The binder covers a patch of bacterial arsenate reductase where a short loop leads into a helix. Basic side chains cluster around this junction, while a neighboring helix presents an acidic edge.

Target sequence: MTRIYHNPRCGTSRTVLQALQEHGENPEIIEYLKTPPSRDELLRLIADAGLSVRQAVRSKEALYQELKLDDPAVDDERLVAAMLEHPVLINRPFVVTGRGTRLCRPADVLQDIL

Starting minibinder, 73 residues: SAYPFVKGLPRRERRRFGEIQDEFDDVHDPREFERLQREVRRRIREANLPPRLARDLRDMLEELRREFREFNQ

The two are predicted to dock like this:
């Protein structure tokens, strides 16, 4: 029902998880670096969150520049493939509740779906 | 406990807290961390925020320092 795509080393991700728990949620915690989403799951998250594929990519990762994903000619198919192959490139935390899906970055975005 | 920026504040103020936290999520070097801490504290002083909000933001910055030490040292 409620799910968080969580990175325990990310402060925003920890804040969002704690806020879900304090709100009374018992979220399914998906550590997407260990258990990456399928292609269909990732695409559904992005679409439901109202994001472009490029907005879902964590551009601050060194790998983003190394793979030259910053080139605006890189299409969505290539960005999705990169995220599936290298889950560190998936921005976080995505959160799904009964009220919707958001990329909760900054953390206050969570309020839109509580 | 979650930072006040996720609960209990008007939306505009919650956004400010979250945006500040986001700036720190990508900082792993201790010298860069303390430099960003000093920069953000300066911005809070210069913004002439209501005293209670400024205090809450400074409290958040101290909590971020505690978390940094826990996860990076």

In the starting complex, binder Q21 and D25 meet target G11 and T12 at the junction, and binder D22 and D26 pair with target R105 and R58. Binder R11 and R15 reach the acidic edge at target D112 and D108. The binder's N-terminal loop and third helix complete the footprint.

All structures and binding effects here are computed predictions, not experimental findings. Each trial makes one or more swaps in the parent sequence, meaning the best design so far, and swaps carry forward only where stated.

## Trial 1: D25Y

The model suggests that D25Y greatly loosens binding relative to the parent sequence. Binder D25, in helix 1, hydrogen-bonds to the backbone of target G11 and T12 and to the T12 side chain, and forms a salt bridge with target R105. A carboxylate suits the exposed amides at the start of a helix. Bulky, neutral tyrosine probably cannot fill that role, and the variant cannot be placed reliably.

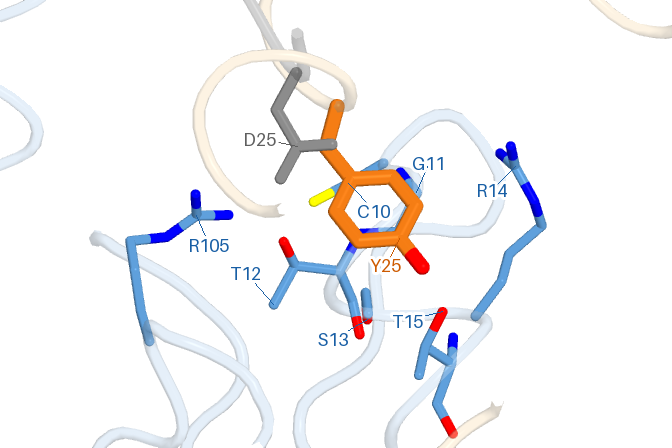
D25Y overlaid on the parent pose near target G11, T12 and R105, with the old side chain gray, the new one orange and target residues blue. The close-ups each come from a single predicted structure, whose polar contacts are dashed; the description keeps to bonds found in a majority of the models.

## Trial 2: S1F/F71A

Once S1F/F71A is in the sequence, predicted affinity is lower. Binder S1 only grazes target Q18 and E22, and phenylalanine finds no lasting partner. In helix 3, alanine gives up the packing of F71 against target R14. Losing that ring is a plausible cause, though neither swap is tested alone.

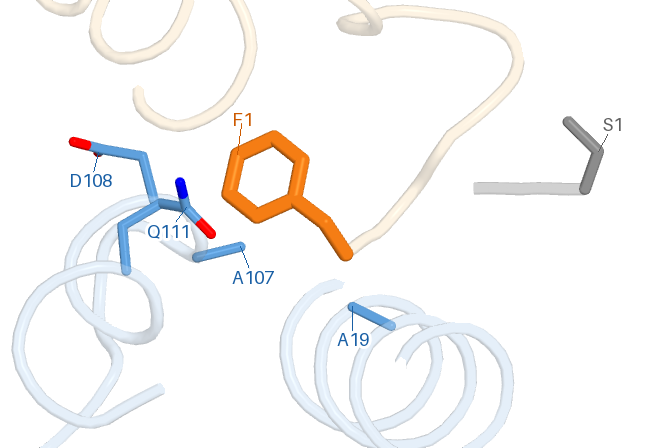
S1F near target A19, A107, D108 and Q111, with the old binder overlaid on the new pose.

## Trial 3: F68H

The predicted effect of F68H on binding is strongly favorable. Neither residue at this helix 3 position makes steady contact with the target, so the effect is presumably indirect. Binder S1 now rests on target R14 and hydrogen-bonds to target Q18, and binder A2 gains a backbone hydrogen bond to target T15, although binder E19 leaves target P106. A better-seated N-terminus may explain the gain. F68H enters the parent sequence.

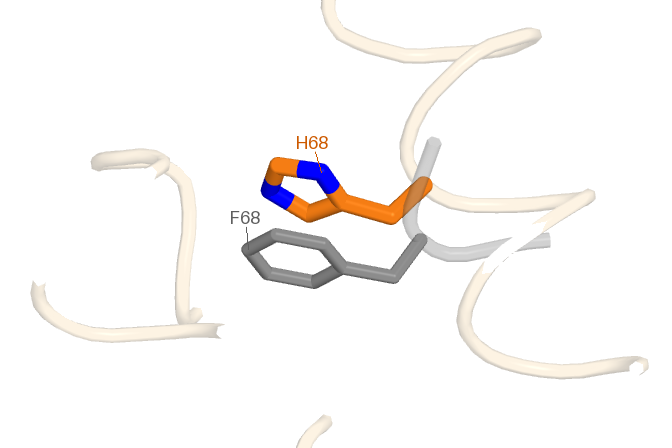
F68H, with no target residue close enough to be drawn.

## Trial 4: R15E/H28D/E67D

Computed affinity after R15E/H28D/E67D stands far below that of the parent sequence, and no dependable pose emerges. Binder R15 pairs with target D108, which glutamate would likely repel. E67D shortens the acid that reaches target R14, while H28D changes a loop residue with no steady contact. The charge reversal is a likely but unproven cause.

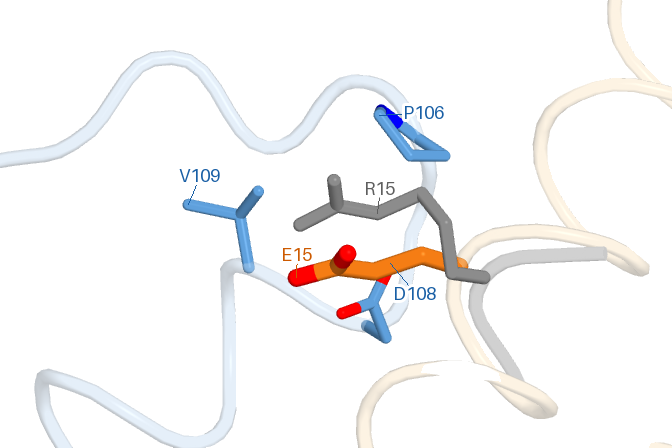
R15E overlaid on the parent pose beside target P106, D108 and V109.

## Trial 5: G18V/H28E/F71W

Against the target, G18V/H28E/F71W is predicted to perform far worse than the parent sequence. Binder V18 presses on target P106, A107 and D108, where glycine only brushed P106. Binder W71 extends its packing to target P8 and R9, and E28 stays unengaged. However, binder R11 loses its salt bridge to target D112, and binder Q21 its hydrogen bond to target G11. The added bulk may displace these polar contacts.

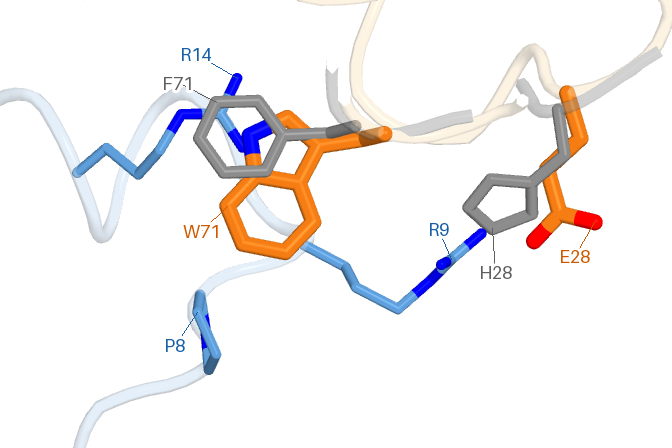
F71W and H28E, with target P8, R9 and R14.

## Trial 6: R15Q/N48G/F71Y

The modeled complex suggests that R15Q/N48G/F71Y tightens binding. Binder Q15 still lies against target D108, and binder R14 takes over the salt bridge. Y71 retains phenylalanine's packing on target R14 and backbone hydrogen bond to target R9, while loop position 48 remains out of contact. These contacts suggest why the swaps are tolerated, but do not explain the gain. All three carry forward.

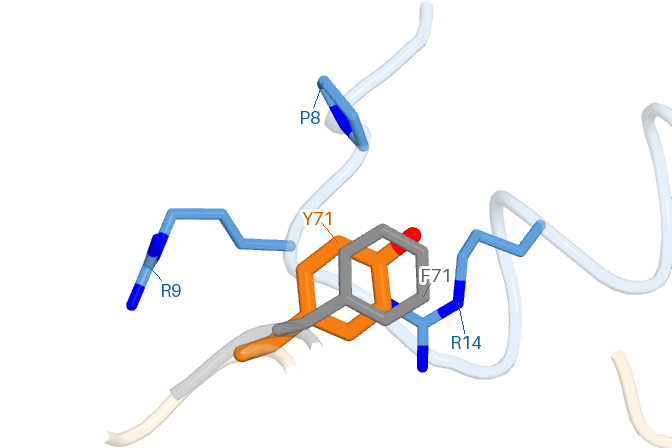
F71Y beside target P8, R9 and R14.

## Trial 7: S1K/E19Q/Y71Q

With S1K/E19Q/Y71Q in the sequence, expected affinity is much lower and the pose is uncertain. In the parent, binder S1 and Y71 both lie against target R14, and S1 also bonds to target Q18; binder E19 only skims target P106. Bringing lysine near that arginine while removing its aromatic partner may destabilize this end of the interface.

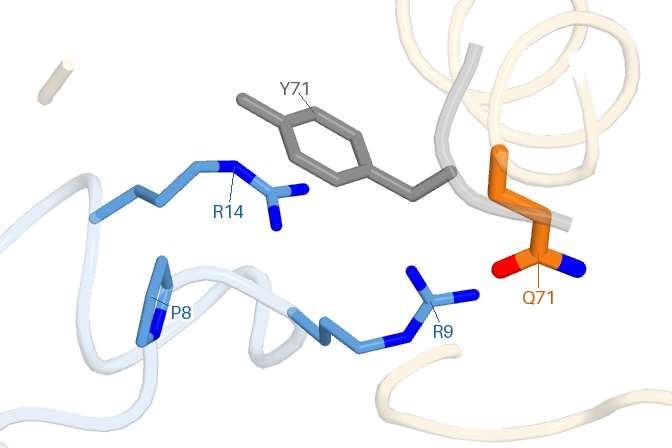
Y71Q overlaid on the parent pose near target P8, R9 and R14.

## Trial 8: R14H/D25N

The computed verdict on R14H/D25N is strongly unfavorable, with no reliable placement. Histidine is shorter than binder R14 and mostly neutral, making it a poorer partner for target D108. Asparagine keeps the shape of binder D25 but lacks the charge that pairs with target R105. Either loss could account for the result.

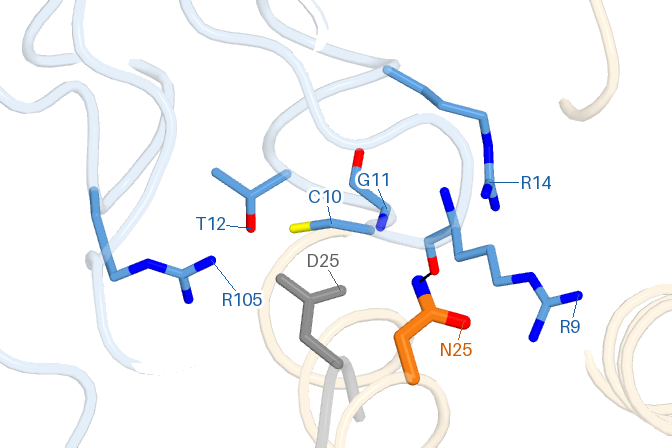
D25N among target C10, G11, T12 and R105.

## Trial 9: S1R/Q21Y/D26A

Predicted affinity after S1R/Q21Y/D26A falls far below the parent's, and the binding geometry is unresolved. Alanine cannot keep the salt bridges from binder D26 to target R58, K60 and R92. Tyrosine may be too large where binder Q21 hydrogen-bonds to target G11 and T15, and S1R puts positive charge near target R14. Their contributions cannot be separated.

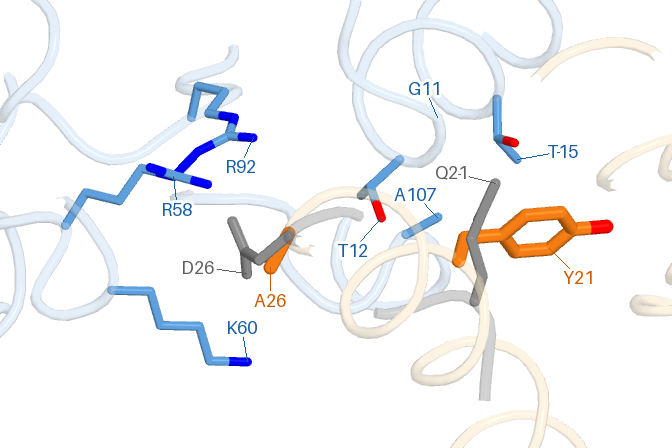
Q21Y and D26A overlaid on the parent pose, with target G11, T15, R58, K60 and R92.

## Trial 10: P4H/D26W/E67R

In the model, P4H/D26W/E67R performs far worse than the parent sequence and finds no convincing pose. D26W replaces the acid facing target R58, K60 and R92 with a large neutral ring. E67R turns a salt bridge with target R14 into probable repulsion, and P4H alters a residue resting on target Q18. Poorer charge matching is the likely explanation.

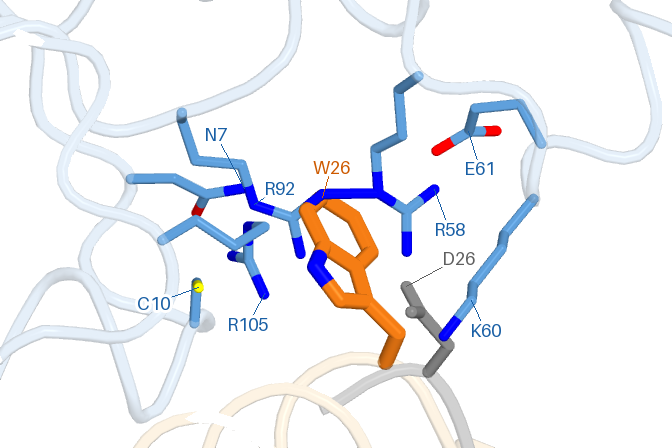
D26W overlaid on the parent pose near target R58, K60, R92 and R105.

## Trial 11: K7S/R14E/Y71Q

Modeling suggests that K7S/R14E/Y71Q greatly loosens binding, leaving no trustworthy pose. Serine cannot replace the salt bridge from binder K7 to target E22, R14E sets an acid opposite target D108, and Y71Q removes the ring lying against target R14. Three separate anchors are probably weakened together.

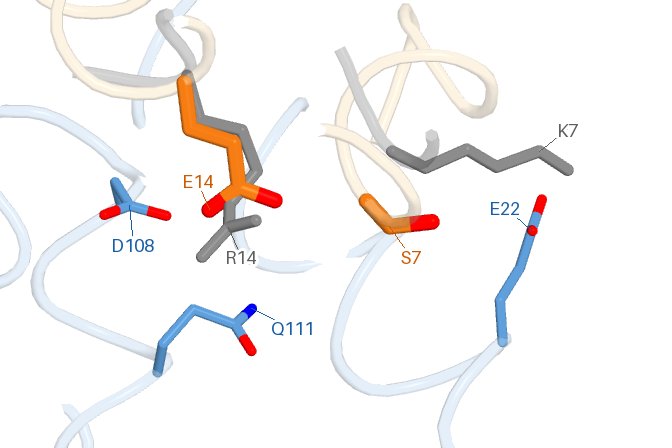
R14E and K7S overlaid on the parent pose, with target E22, D108 and Q111.

## Trial 12: D22E/D25L/D26K

Once D22E/D25L/D26K is introduced, predicted affinity drops sharply and the binder's placement is uncertain. The parent's three aspartates engage target R105, R58, K60 and R92. D22E keeps the charge but lengthens the side chain, D25L removes the hydrogen-bond acceptors facing target G11 and T12, and D26K reverses a charge. Together they probably dismantle the match to the basic cluster.

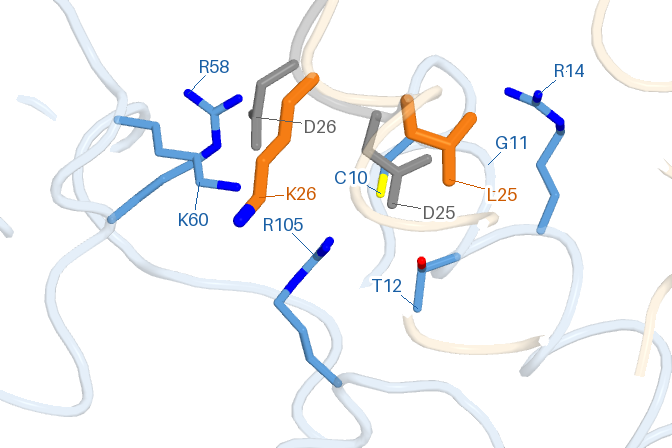
D25L and D26K overlaid on the parent pose near target G11, T12, R58, K60 and R105.

## Trial 13: R11M/D22N

For R11M/D22N, the binding prediction is strongly unfavorable, without a well-defined complex. Binder R11 ordinarily pairs with target D112, and binder D22 with target R105. Both replacements are neutral and add no bulk, which points to lost salt bridges without showing which matters more.

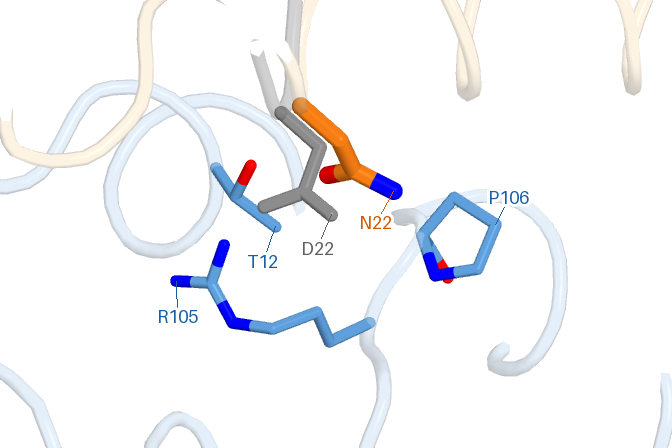
D22N overlaid on the parent pose beside target T12, R105 and P106.

## Trial 14: G18D

Modeled affinity after G18D stands far below that of the parent sequence. The new aspartate in helix 1 touches target A107 and hydrogen-bonds to the backbone of target D108, but packing is lost between binder R14 and D108, and between binder P4 and target Q18. Valine here also added contacts in a much poorer variant, so the helix may need the close approach that glycine allows. Repulsion from target D108 could add to the cost.

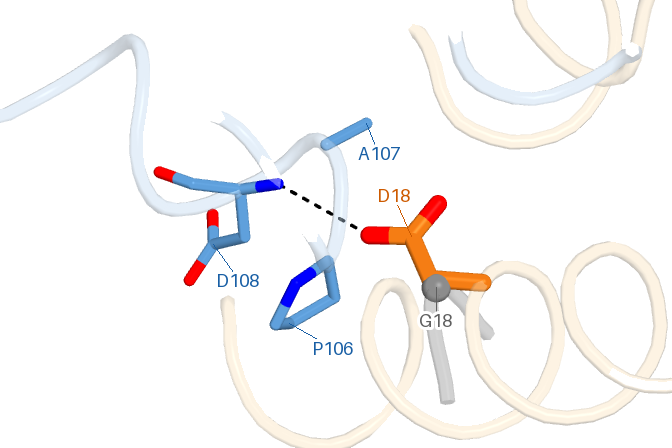
G18D beside target P106, A107 and D108.

## Trial 15: R14M

The R14M variant is predicted to bind far worse than the parent sequence. Binder R14 packs and pairs with target D108, whereas methionine scarcely reaches it. Binder S1 and A2 also lose their contacts with target R14, Q18 and T15. This isolated swap suggests that the arginine helps seat the whole binder, at least while binder position 15 is neutral.

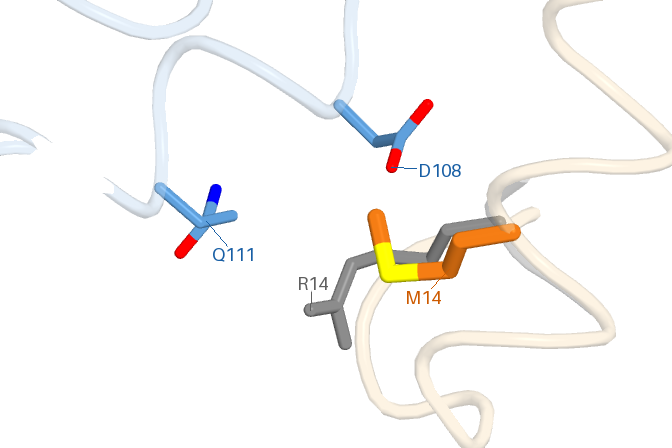
R14M near target D108 and Q111.

## Trial 16: Y3M/K7R/R14L

The modeled complex indicates that Y3M/K7R/R14L loosens binding greatly. Binder Y3 spans target T15, Q18, A19 and E22, but methionine keeps only T15. Binder R7 fails to retain lysine's salt bridge to target E22, and L14 cannot pair with target D108. New packing by binder R11 and E19 apparently does not compensate. Given R14M, losing that arginine could explain much of the decline.

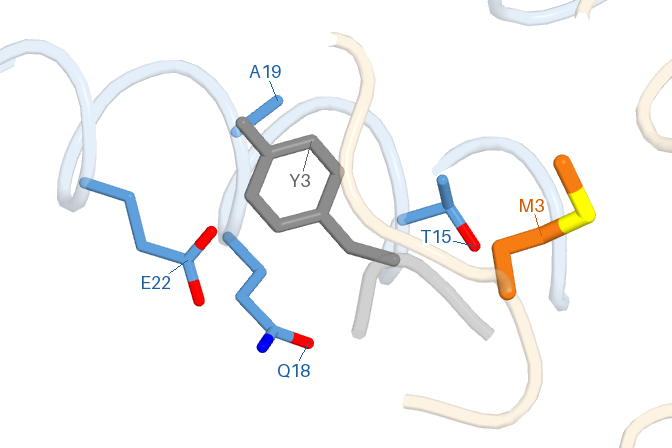
Y3M beside target T15, Q18, A19 and E22.

## Trial 17: Q15R/N72W

With Q15R/N72W in place, predicted affinity is higher. Binder R15 regains its packing on target P106 and salt bridge to target D108. Binder R14 releases D108, while binder R11 gains a hydrogen bond to its backbone. In helix 3, W72 lies against target R9, which asparagine hardly touched. Either swap may supply the gain, and both carry forward.

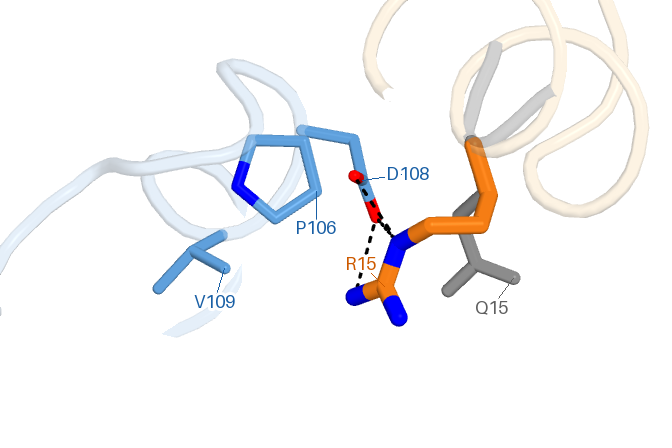
Q15R beside target P106, D108 and V109.

## Trial 18: Y3H/R11Y/H28A

The computed effect of Y3H/R11Y/H28A on binding is strongly unfavorable. Binder H3 keeps only target T15 from tyrosine's broad footprint, and Y11 forfeits arginine's salt bridges to target D108 and D112. H28A removes just a glancing contact with target R58. Binder S1 and A2 also lose their hydrogen bonds. The first two swaps seem the likelier causes.

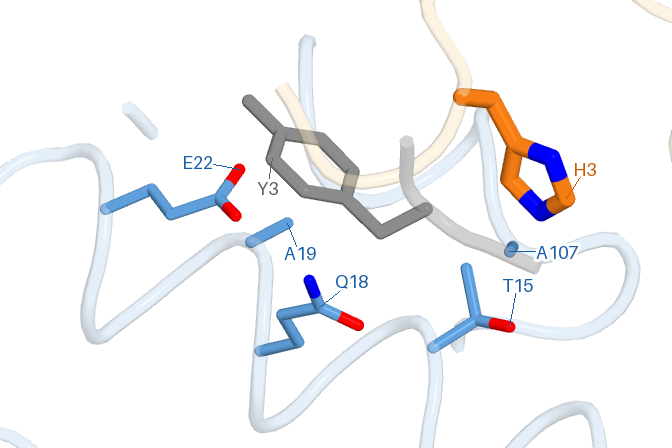
Y3H near target T15, Q18, A19 and E22.

## The resulting design

The best design is that of trial 17, with predicted binding far better than at the start. It carries N48G/F68H/F71Y/N72W, position 15 having returned to arginine.

Final sequence: SAYPFVKGLPRRERRRFGEIQDEFDDVHDPREFERLQREVRRRIREAGLPPRLARDLRDMLEELRREHREYWQ

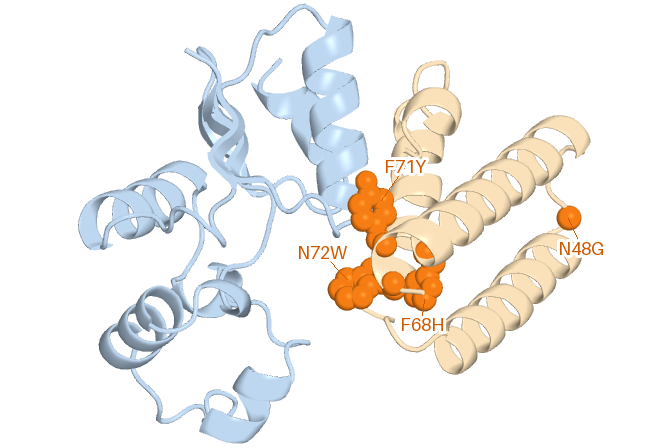
The final complex, with the target pale blue, the binder pale orange and side chains that differ from the start as orange spheres.

## What this target wants from a binder

The predictions favor a binder that matches both charged regions. Acids at binder positions 22, 25 and 26 face the basic cluster, with D25 also capping the target helix at G11 and T12 beside the hydrogen-bonding binder Q21. Arginines at binder positions 11, 14 and 15 face the acidic edge, where either 14 or 15 can pair with target D108. Glycine at binder position 18 appears to leave room for close approach.

Toward the margins, the favored design lays Y3 along the target helix and sets aromatic rings at 71 and 72 against target R14 and R9. Binder K7 and E67 pair with target E22 and R14, respectively. Histidine at binder position 68 is favored despite making no steady contact.

The predictions argue against neutralizing or reversing the central acids, placing acids opposite target D108, enlarging binder position 18, or removing the aromatic ring at 71. Evidence is firmest at binder positions 14, 18, 25 and 68, where swaps stand alone; the other preferences are inferred from combined swaps and modeled contacts.